Target, a bacterial bAvd-like domain-containing protein: MRSYDTYKRIVDVTIDLPKRWKYGIGLSIEQSILSCLEELVMAKNAPRSLKAAYLIRASSHLEVTTLKMRLLLELKLANETKIFQIQANLEEIGRMLGGWLKSTQSL

Starting minibinder: DEEEEEEKEYKKMSKKNGKKMYKALKELAKSDDDMSPSEADPLVRMLASVHHAAAYLAKAEGLKQ

This is the structural model for those sequences.
Amino acid sequence: MRSYDTYKRIVDVTIDLPKRWKYGIGLSIEQSILSCLEELVMAKNAPRSLKAAYLIRASSHLEVTTLKMRLLLELKLANETKIFQIQANLEEIGRMLGGWLKSTQSL
Amino acid sequence: DEEEEEEKEYKKMSKKNGKKMYKALKELAKSDDDMSPSEADPLVRMLASVHHAAAYLAKAEGLKQ
């Protein structure tokens, strides 16, 4: 399992940031991931007819997180390799959400 | 000063968010009738990985580098 490796990669990105940027961008990324996670909990607990709406919202928050990681890359605020590794993990999560969404809609 | 106050506010918000993330991850990790453990387990592990990283970002000790 790669959970520790992903954690280390994000830590390395944050350590390289100026203090002010680290607090603002770090909190923003945390908030968008939290929003994604909260929508997934709602999807899990929702009636089958409502699950797709929550999954779509979760996917939107995941895309926002990916864009924030691209912002770090474009502004050269952190190590490129570490950003790419985190983005790869986010893409894998996106594929899993897409699969779940299809499962919900196929009945 | 302004930076010190901002750091205290940031840490408070990050701790609150971390508690919510931990609770939500535990809820997702529970088995249920709608999702088999084999379908849920990889997603939960991946989200837990991103959550731990995000929590660390939010708690960053910005005193170094």

All structures and changes in binding here are computed, not measured.

## Mutant 1

Problem: Does giving the binder tyrosine in place of Asp32, aspartate in place of Leu57 and phenylalanine in place of Leu63 sacrifice predicted binding strength?

Solution: Yes, severely, and no reliable complex emerges. In the starting design, loop residue Asp32 rests against target Lys44, Leu57 grazes target Ile29, and Leu63 has no lasting partner. Removing a negative charge beside lysine or adding one beside isoleucine could each hurt.

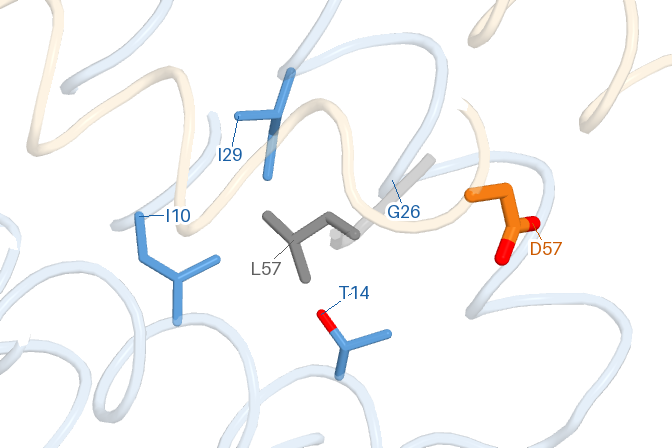
Aspartate (orange) in place of Leu57 (gray), overlaid on the earlier pose, with target Ile10, Thr14, Gly26 and Ile29 (blue). Throughout, dashed lines are the polar contacts of just the one model drawn; some don't hold up in repeat predictions, and the text doesn't count them.

## Mutant 2

Problem: Do lysine in place of Glu27, histidine in place of Leu47 and arginine in place of Ser49 do anything to predicted binding?

Solution: Yes, they weaken it greatly, leaving the pose uncertain. Glu27 originally meets target Val41, Leu47 covers target Ile93, and Ser49 makes no consistent contact. Polar histidine may be a poor partner for isoleucine.

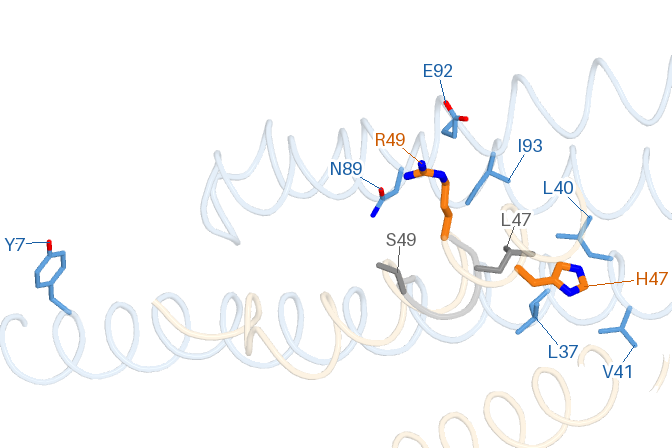
Histidine in place of Leu47 and arginine in place of Ser49, with target Leu37, Asn89, Glu92 and Ile93.

## Mutant 3

Problem: Should asparagine in place of Ser14 and isoleucine in place of Ser49 be avoided?

Solution: Together, yes: predicted binding drops sharply, with no dependable pose. Ser14 only brushes target Leu27 and Glu30, and Ser49 has no regular partner, so lost contacts explain little. Larger side chains may not fit.

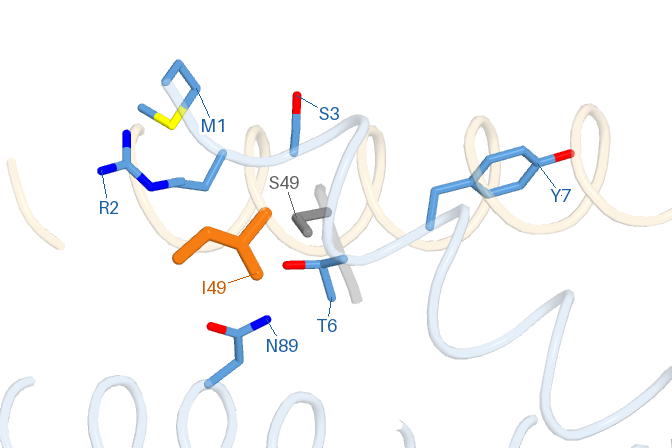
Isoleucine in place of Ser49, overlaid on the earlier pose, with target Thr6, Tyr7 and Asn89.

## Mutant 4

Problem: Is predicted binding preserved, improved or reduced with phenylalanine in place of Lys30 and glutamine in place of Leu43?

Solution: Reduced, and the binder cannot be placed reliably. Lys30 hardly reaches target Lys44, but Leu43, on the second helix, nestles against target Met96, Leu97 and Trp100. Glutamine's amide probably suits that oily patch less well.

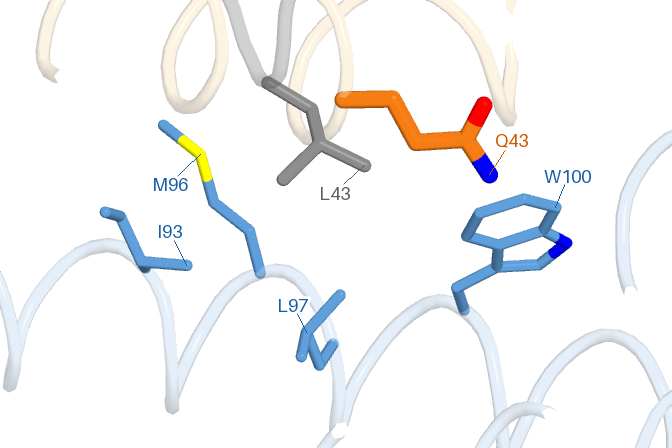
Glutamine in place of Leu43, overlaid on the earlier pose, with target Ile93, Met96, Leu97 and Trp100.

## Mutant 5

Problem: Are isoleucine in place of Glu7, tyrosine in place of Lys20 and arginine in place of Met21 expected to enhance or reduce affinity?

Solution: They are expected to reduce it, and the pose is unresolved. Along the first helix, Glu7 meets target Tyr23, Lys20 meets target Leu34, and Met21 spans target Ile33, Leu34 and Leu37. Burying arginine's charge there would plausibly be costly.

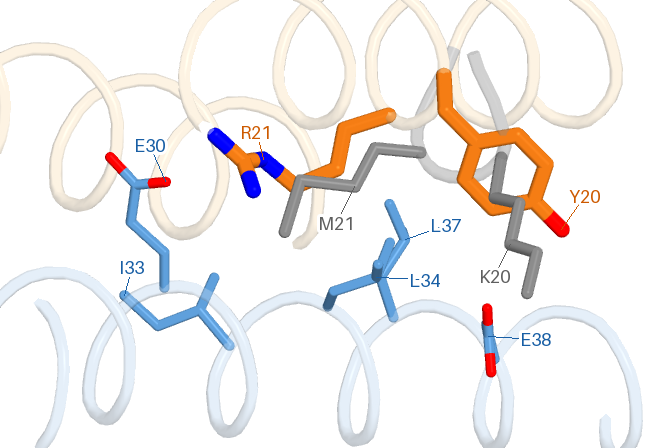
Arginine in place of Met21 and tyrosine in place of Lys20, with target Ile33, Leu34 and Leu37.

## Mutant 6

Problem: Do leucine in place of Glu6, isoleucine in place of Met46 and threonine in place of Val50 weaken or strengthen the modelled association?

Solution: They strengthen it, making this the current lead. Glu6 only skimmed target Arg20, whereas leucine lies against target Tyr23. Position 46 keeps target Glu92 and Ile93 while exchanging Met96 for Asn89. Thr50 gives up valine's contacts with target Ile33, Leu90 and Ile93, but its hydroxyl allows a hydrogen bond to Asn89. Any of the three could contribute.

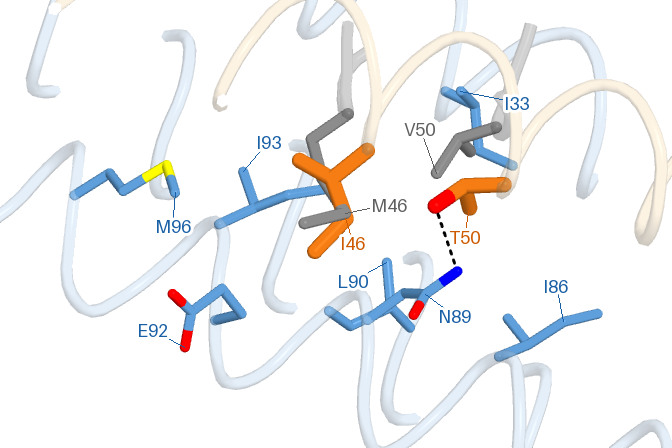
Isoleucine in place of Met46 and threonine in place of Val50, with target Asn89, Glu92 and Ile93.

## Mutant 7

Problem: Does giving the current lead lysine in place of Asn17, leucine in place of Ile46 and arginine in place of Gly62 sacrifice predicted strength?

Solution: Yes, strength falls. Position 17 moves from target Leu34 to Gln31, while Leu46 keeps isoleucine's partners. Arg62 reaches target Tyr23 but loses glycine's backbone hydrogen bond to target Asn79, which may depend on glycine's flexibility.

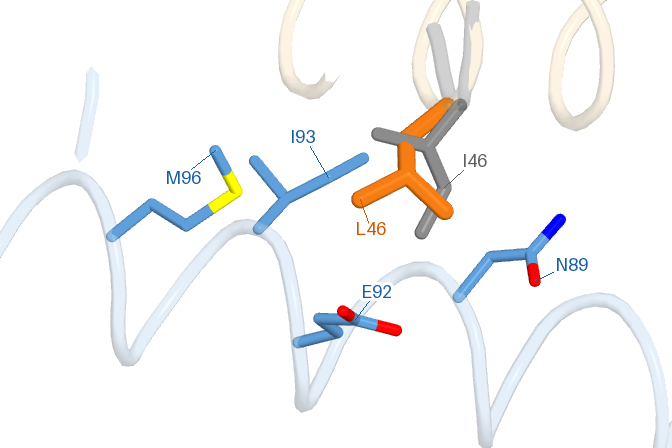
Leucine in place of Ile46, with target Asn89, Glu92, Ile93 and Met96.

## Mutant 8

Problem: Do phenylalanine in place of Leu25, tryptophan in place of Glu27 and serine in place of Asp32 affect predicted binding at all?

Solution: Yes, they weaken it drastically, and no trustworthy pose remains. In the current lead, Leu25 contacts target Leu37, Glu27 hydrogen-bonds to target Lys44 and Asn45, and Asp32 grazes Lys44. Two bulky rings may crowd this region.

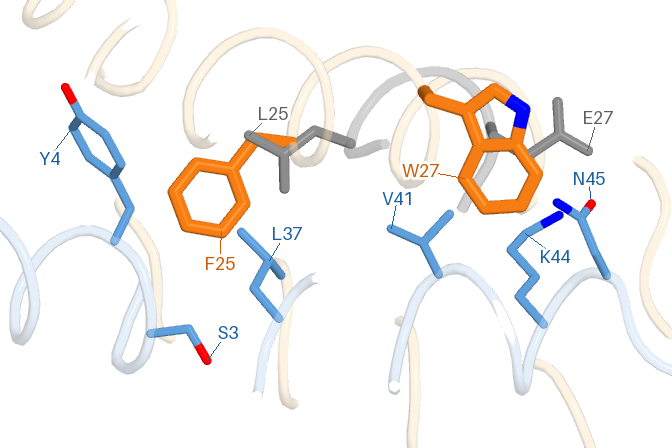
Tryptophan in place of Glu27 and phenylalanine in place of Leu25, with target Leu37, Val41, Lys44 and Asn45.

## Mutant 9

Problem: Should tryptophan in place of Tyr10, arginine in place of Leu57 and asparagine in place of Ala60 be avoided?

Solution: As a set, yes: computed binding plunges and the pose is uncertain. Tyr10 fits against target Tyr23, Gly26 and Leu27, Leu57 against target Ile86, and Ala60 against target Lys22. Tryptophan may be too large, and position 57 again receives a charge near nonpolar surface.

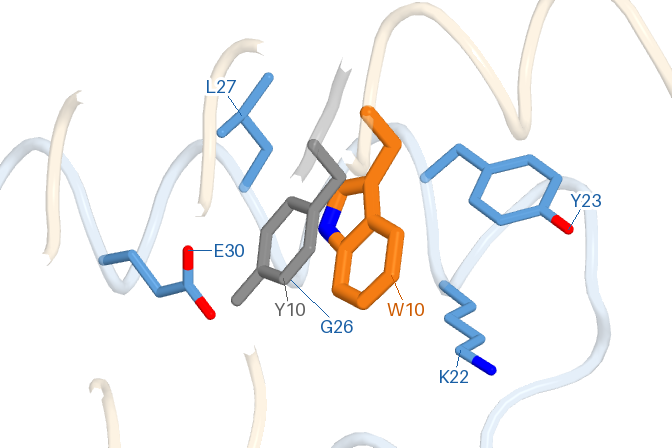
Tryptophan in place of Tyr10, with target Tyr23, Gly26 and Leu27.

## Mutant 10

Problem: Is predicted binding preserved, improved or reduced with glutamine in place of Met13, glutamate in place of Leu25 and alanine in place of Leu28?

Solution: Greatly reduced, without a credible complex. The original residues cover target Leu27, Leu37 and Leu40, respectively. Making them polar or smaller probably strips hydrophobic contact from this row of leucines.

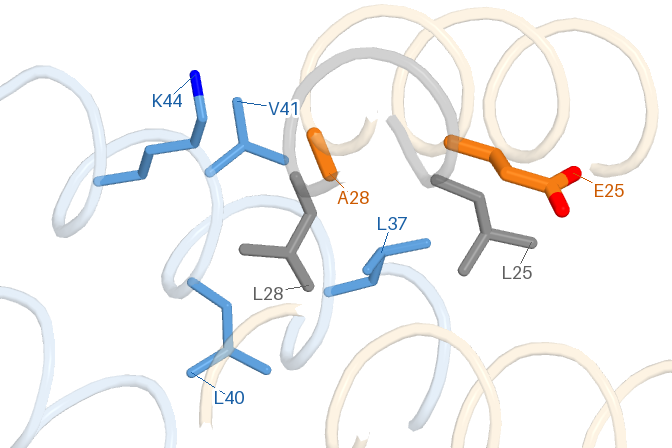
Alanine in place of Leu28 and glutamate in place of Leu25, with target Leu37 and Leu40.

## Mutant 11

Problem: Are leucine in place of Asn17, tyrosine in place of Asp32 and aspartate in place of Ala60 expected to enhance or reduce affinity?

Solution: A large reduction is expected, with no settled pose. Asn17 adjoins target Leu34, Asp32 skims target Lys44, and Ala60 touches target Lys22. The new leucine and aspartate look compatible with those neighbors, so contacts offer little explanation, though every mutant lacking Asp32 has fared badly.

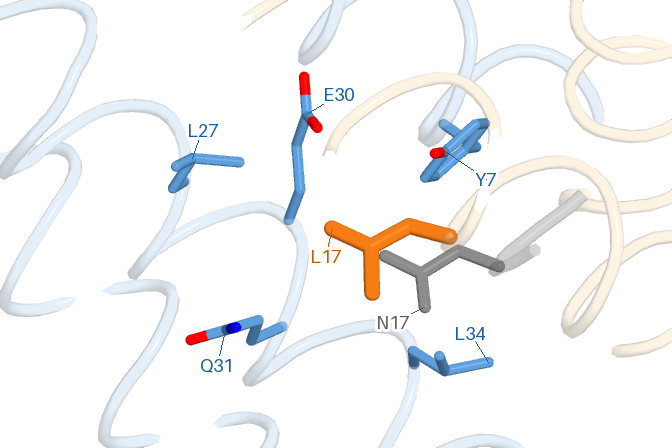
Leucine in place of Asn17, with target Glu30, Gln31 and Leu34.

## Mutant 12

Problem: Do phenylalanine in place of Met21, serine in place of Ile46 and serine in place of Ala53 weaken or strengthen the modelled association?

Solution: Neither, and the current lead stays. Phe21 retains target Ile33, Leu34 and Leu37, suggesting room for another hydrophobic shape. Ser53 still meets target Ile86, while Ser46 keeps only target Ile93. Binder Ser49 takes over Thr50's hydrogen bond to target Asn89, perhaps compensating.

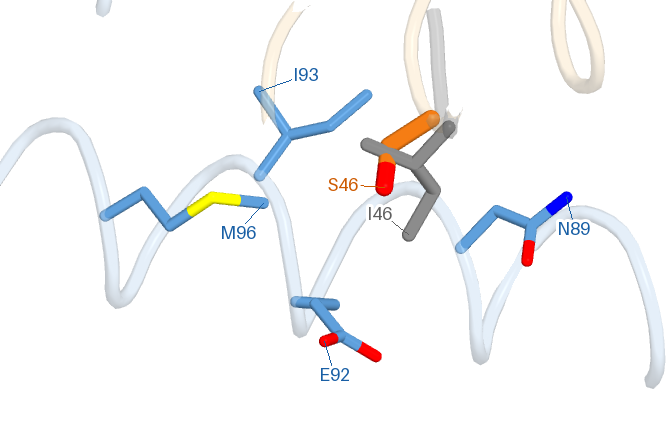
Serine in place of Ile46, with target Asn89, Glu92, Ile93 and Met96.

## Mutant 13

Problem: Do proline in place of Lys30 and isoleucine in place of Thr50 sacrifice predicted strength?

Solution: Yes, heavily, and the pose becomes unreliable. Lys30's backbone hydrogen-bonds to target Lys44, and proline could distort that loop. Isoleucine lacks the hydroxyl that suits target Asn89, but valine was tolerated here, so extra bulk may also matter.

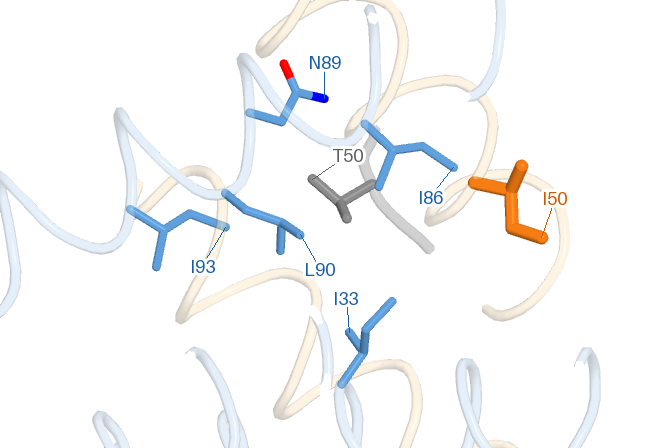
Isoleucine in place of Thr50, overlaid on the earlier pose, with target Ile33, Asn89, Leu90 and Ile93.

## Mutant 14

Problem: Do aspartate in place of Glu3, isoleucine in place of Leu43 and leucine in place of Gly62 do anything to predicted binding?

Solution: Yes, they weaken it, leaving no well-defined complex. In the current lead, Glu3 forms a salt bridge with target Lys19, Leu43 contacts target Met96, and Gly62 bonds to target Asn79's backbone. Isoleucine stays hydrophobic, so its branching or the loss of glycine may be responsible.

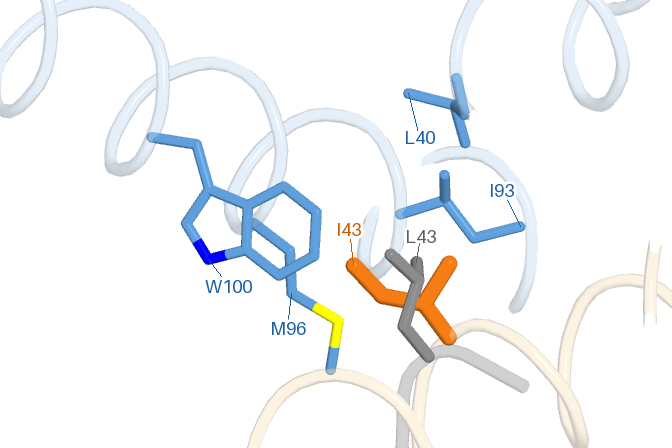
Isoleucine in place of Leu43, with target Leu40, Ile93, Met96 and Trp100.

## Mutant 15

Problem: Should phenylalanine in place of Tyr10, threonine in place of Pro42 and leucine in place of Glu61 be avoided?

Solution: No, they boost predicted binding greatly, and this becomes the current lead. Phe10 keeps target Tyr23 and Leu27, though tyrosine's hydrogen bond to the Leu27 backbone disappears. Thr42 settles against target Met96, which proline only brushed. Glu61 had no stable partner, but leucine reaches target Leu72 and Leu77, and binder Leu57 shifts from target Ile86 to Leu72. This new hydrophobic cluster is a plausible contributor, although no edit is isolated.

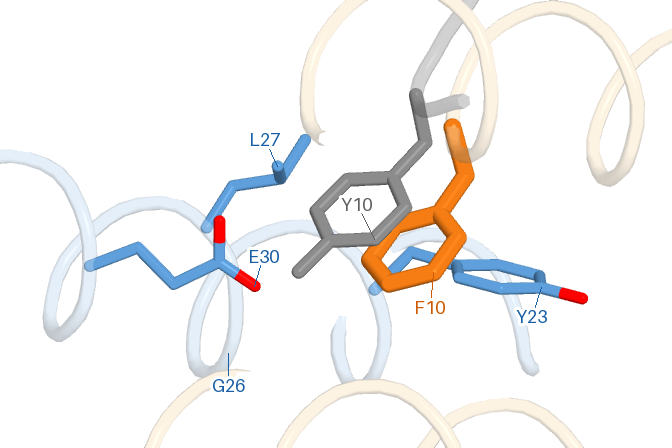
Phenylalanine in place of Tyr10, with target Tyr23, Gly26, Leu27 and Glu30.

## Mutant 16

Problem: Is predicted binding preserved, improved or reduced with aspartate in place of Glu3 and aspartate in place of Glu39?

Solution: Roughly preserved, so neither edit is kept. The shorter Asp3 loses the salt bridge to target Lys19, and position 39 still only grazes target Met96. That bridge appears dispensable.

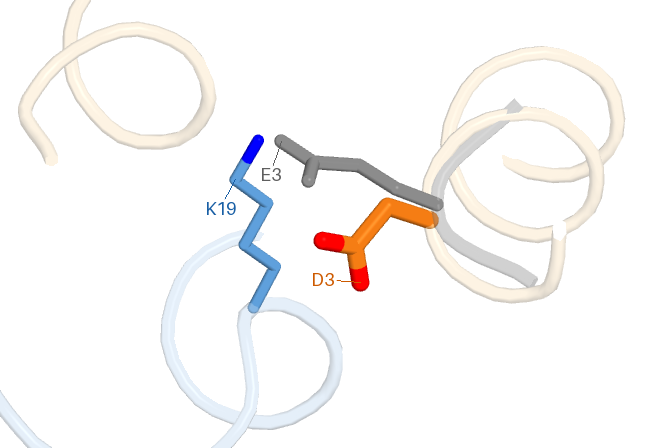
Aspartate in place of Glu3, with target Lys19.

## Mutant 17

Problem: Are aspartate in place of Glu3 and leucine in place of Tyr56 expected to enhance or reduce affinity?

Solution: They are expected to enhance it, giving a new current lead. This time Asp3 keeps the salt bridge to target Lys19. Tyr56 leaned on target Lys82, whereas leucine has no persistent partner. The previous mutant hints that Leu56 matters more, but contacts do not explain the gain.

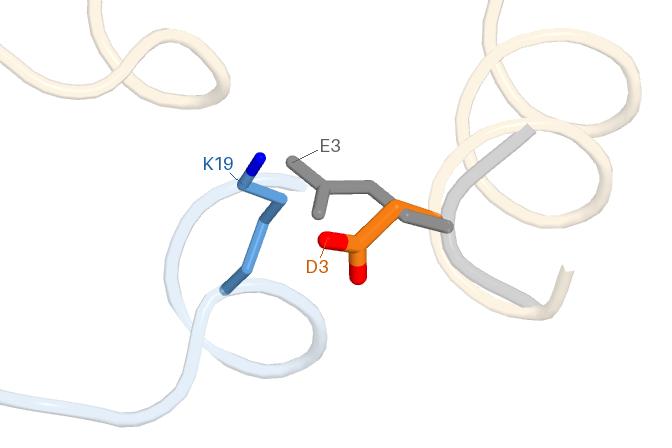
Aspartate in place of Glu3, with target Lys19.

## Mutant 18

Problem: Do histidine in place of Ser14 and leucine in place of Ser49 weaken or strengthen the modelled association?

Solution: They weaken it greatly. His14 keeps serine's hydrogen bond to target Glu30, and Leu49 reaches target Glu92, Ile93 and Met96, where serine only skimmed Asn89. However, the binder shifts: Met21 loses target Leu34, Leu28 loses target Leu37, and Asp32 loses its salt bridge to target Lys44. The added bulk may push the helices out of position.

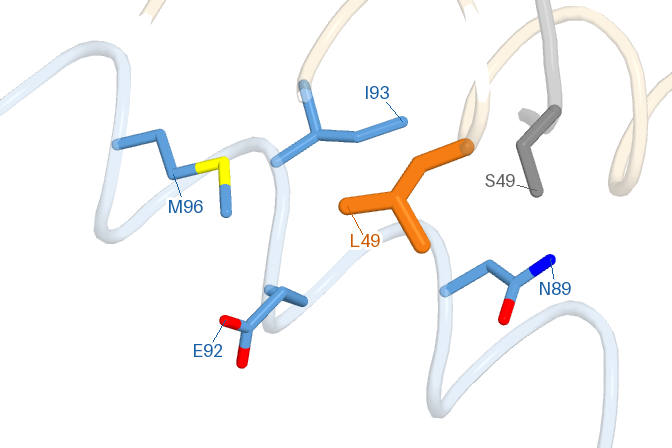
Leucine in place of Ser49, with the old binder overlaid on the new pose beside target Asn89, Glu92, Ile93 and Met96.

## What this target wants

The best design is mutant 17, which also carries the edits of mutants 6 and 15. It is predicted to bind far better than the start, with a confidently modelled interface.

Final sequence: DEDEELEKEFKKMSKKNGKKMYKALKELAKSDDDMSPSEADTLVRILASTHHAAALLAKALGLKQ

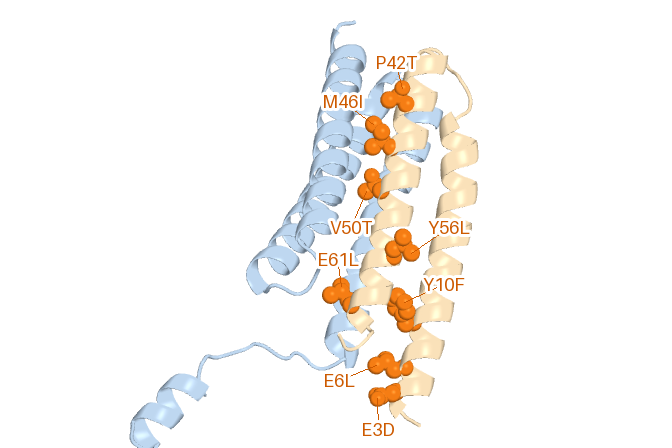
The final complex, with the target pale blue, the binder pale orange and side chains that differ from the start as orange spheres.

The predictions favor hydrophobic side chains along the binder's first helix: Leu6, Phe10 and Met13 against the target's Tyr23 and Leu27 patch, and Met21, Leu25 and Leu28 along target Ile33, Leu34, Leu37 and Leu40. On the second helix, they favor Leu43 at target Met96, Leu47 at target Ile93, and Leu57 and Leu61 around target Leu72. Binder position 46 seems more forgiving.

Favored polar pairings are binder Ser14 with target Glu30, Glu27 with target Asn45, Thr50 with target Asn89, and loop residues Asp32 and Asp34 with target Lys44 and Lys51.

The predictions argue against charges at the binder's hydrophobic contacts, enlarging Ser14 or Ser49, and replacing Asp32, Leu43 or Gly62. Because every mutant combines edits, these preferences for individual positions remain inferences.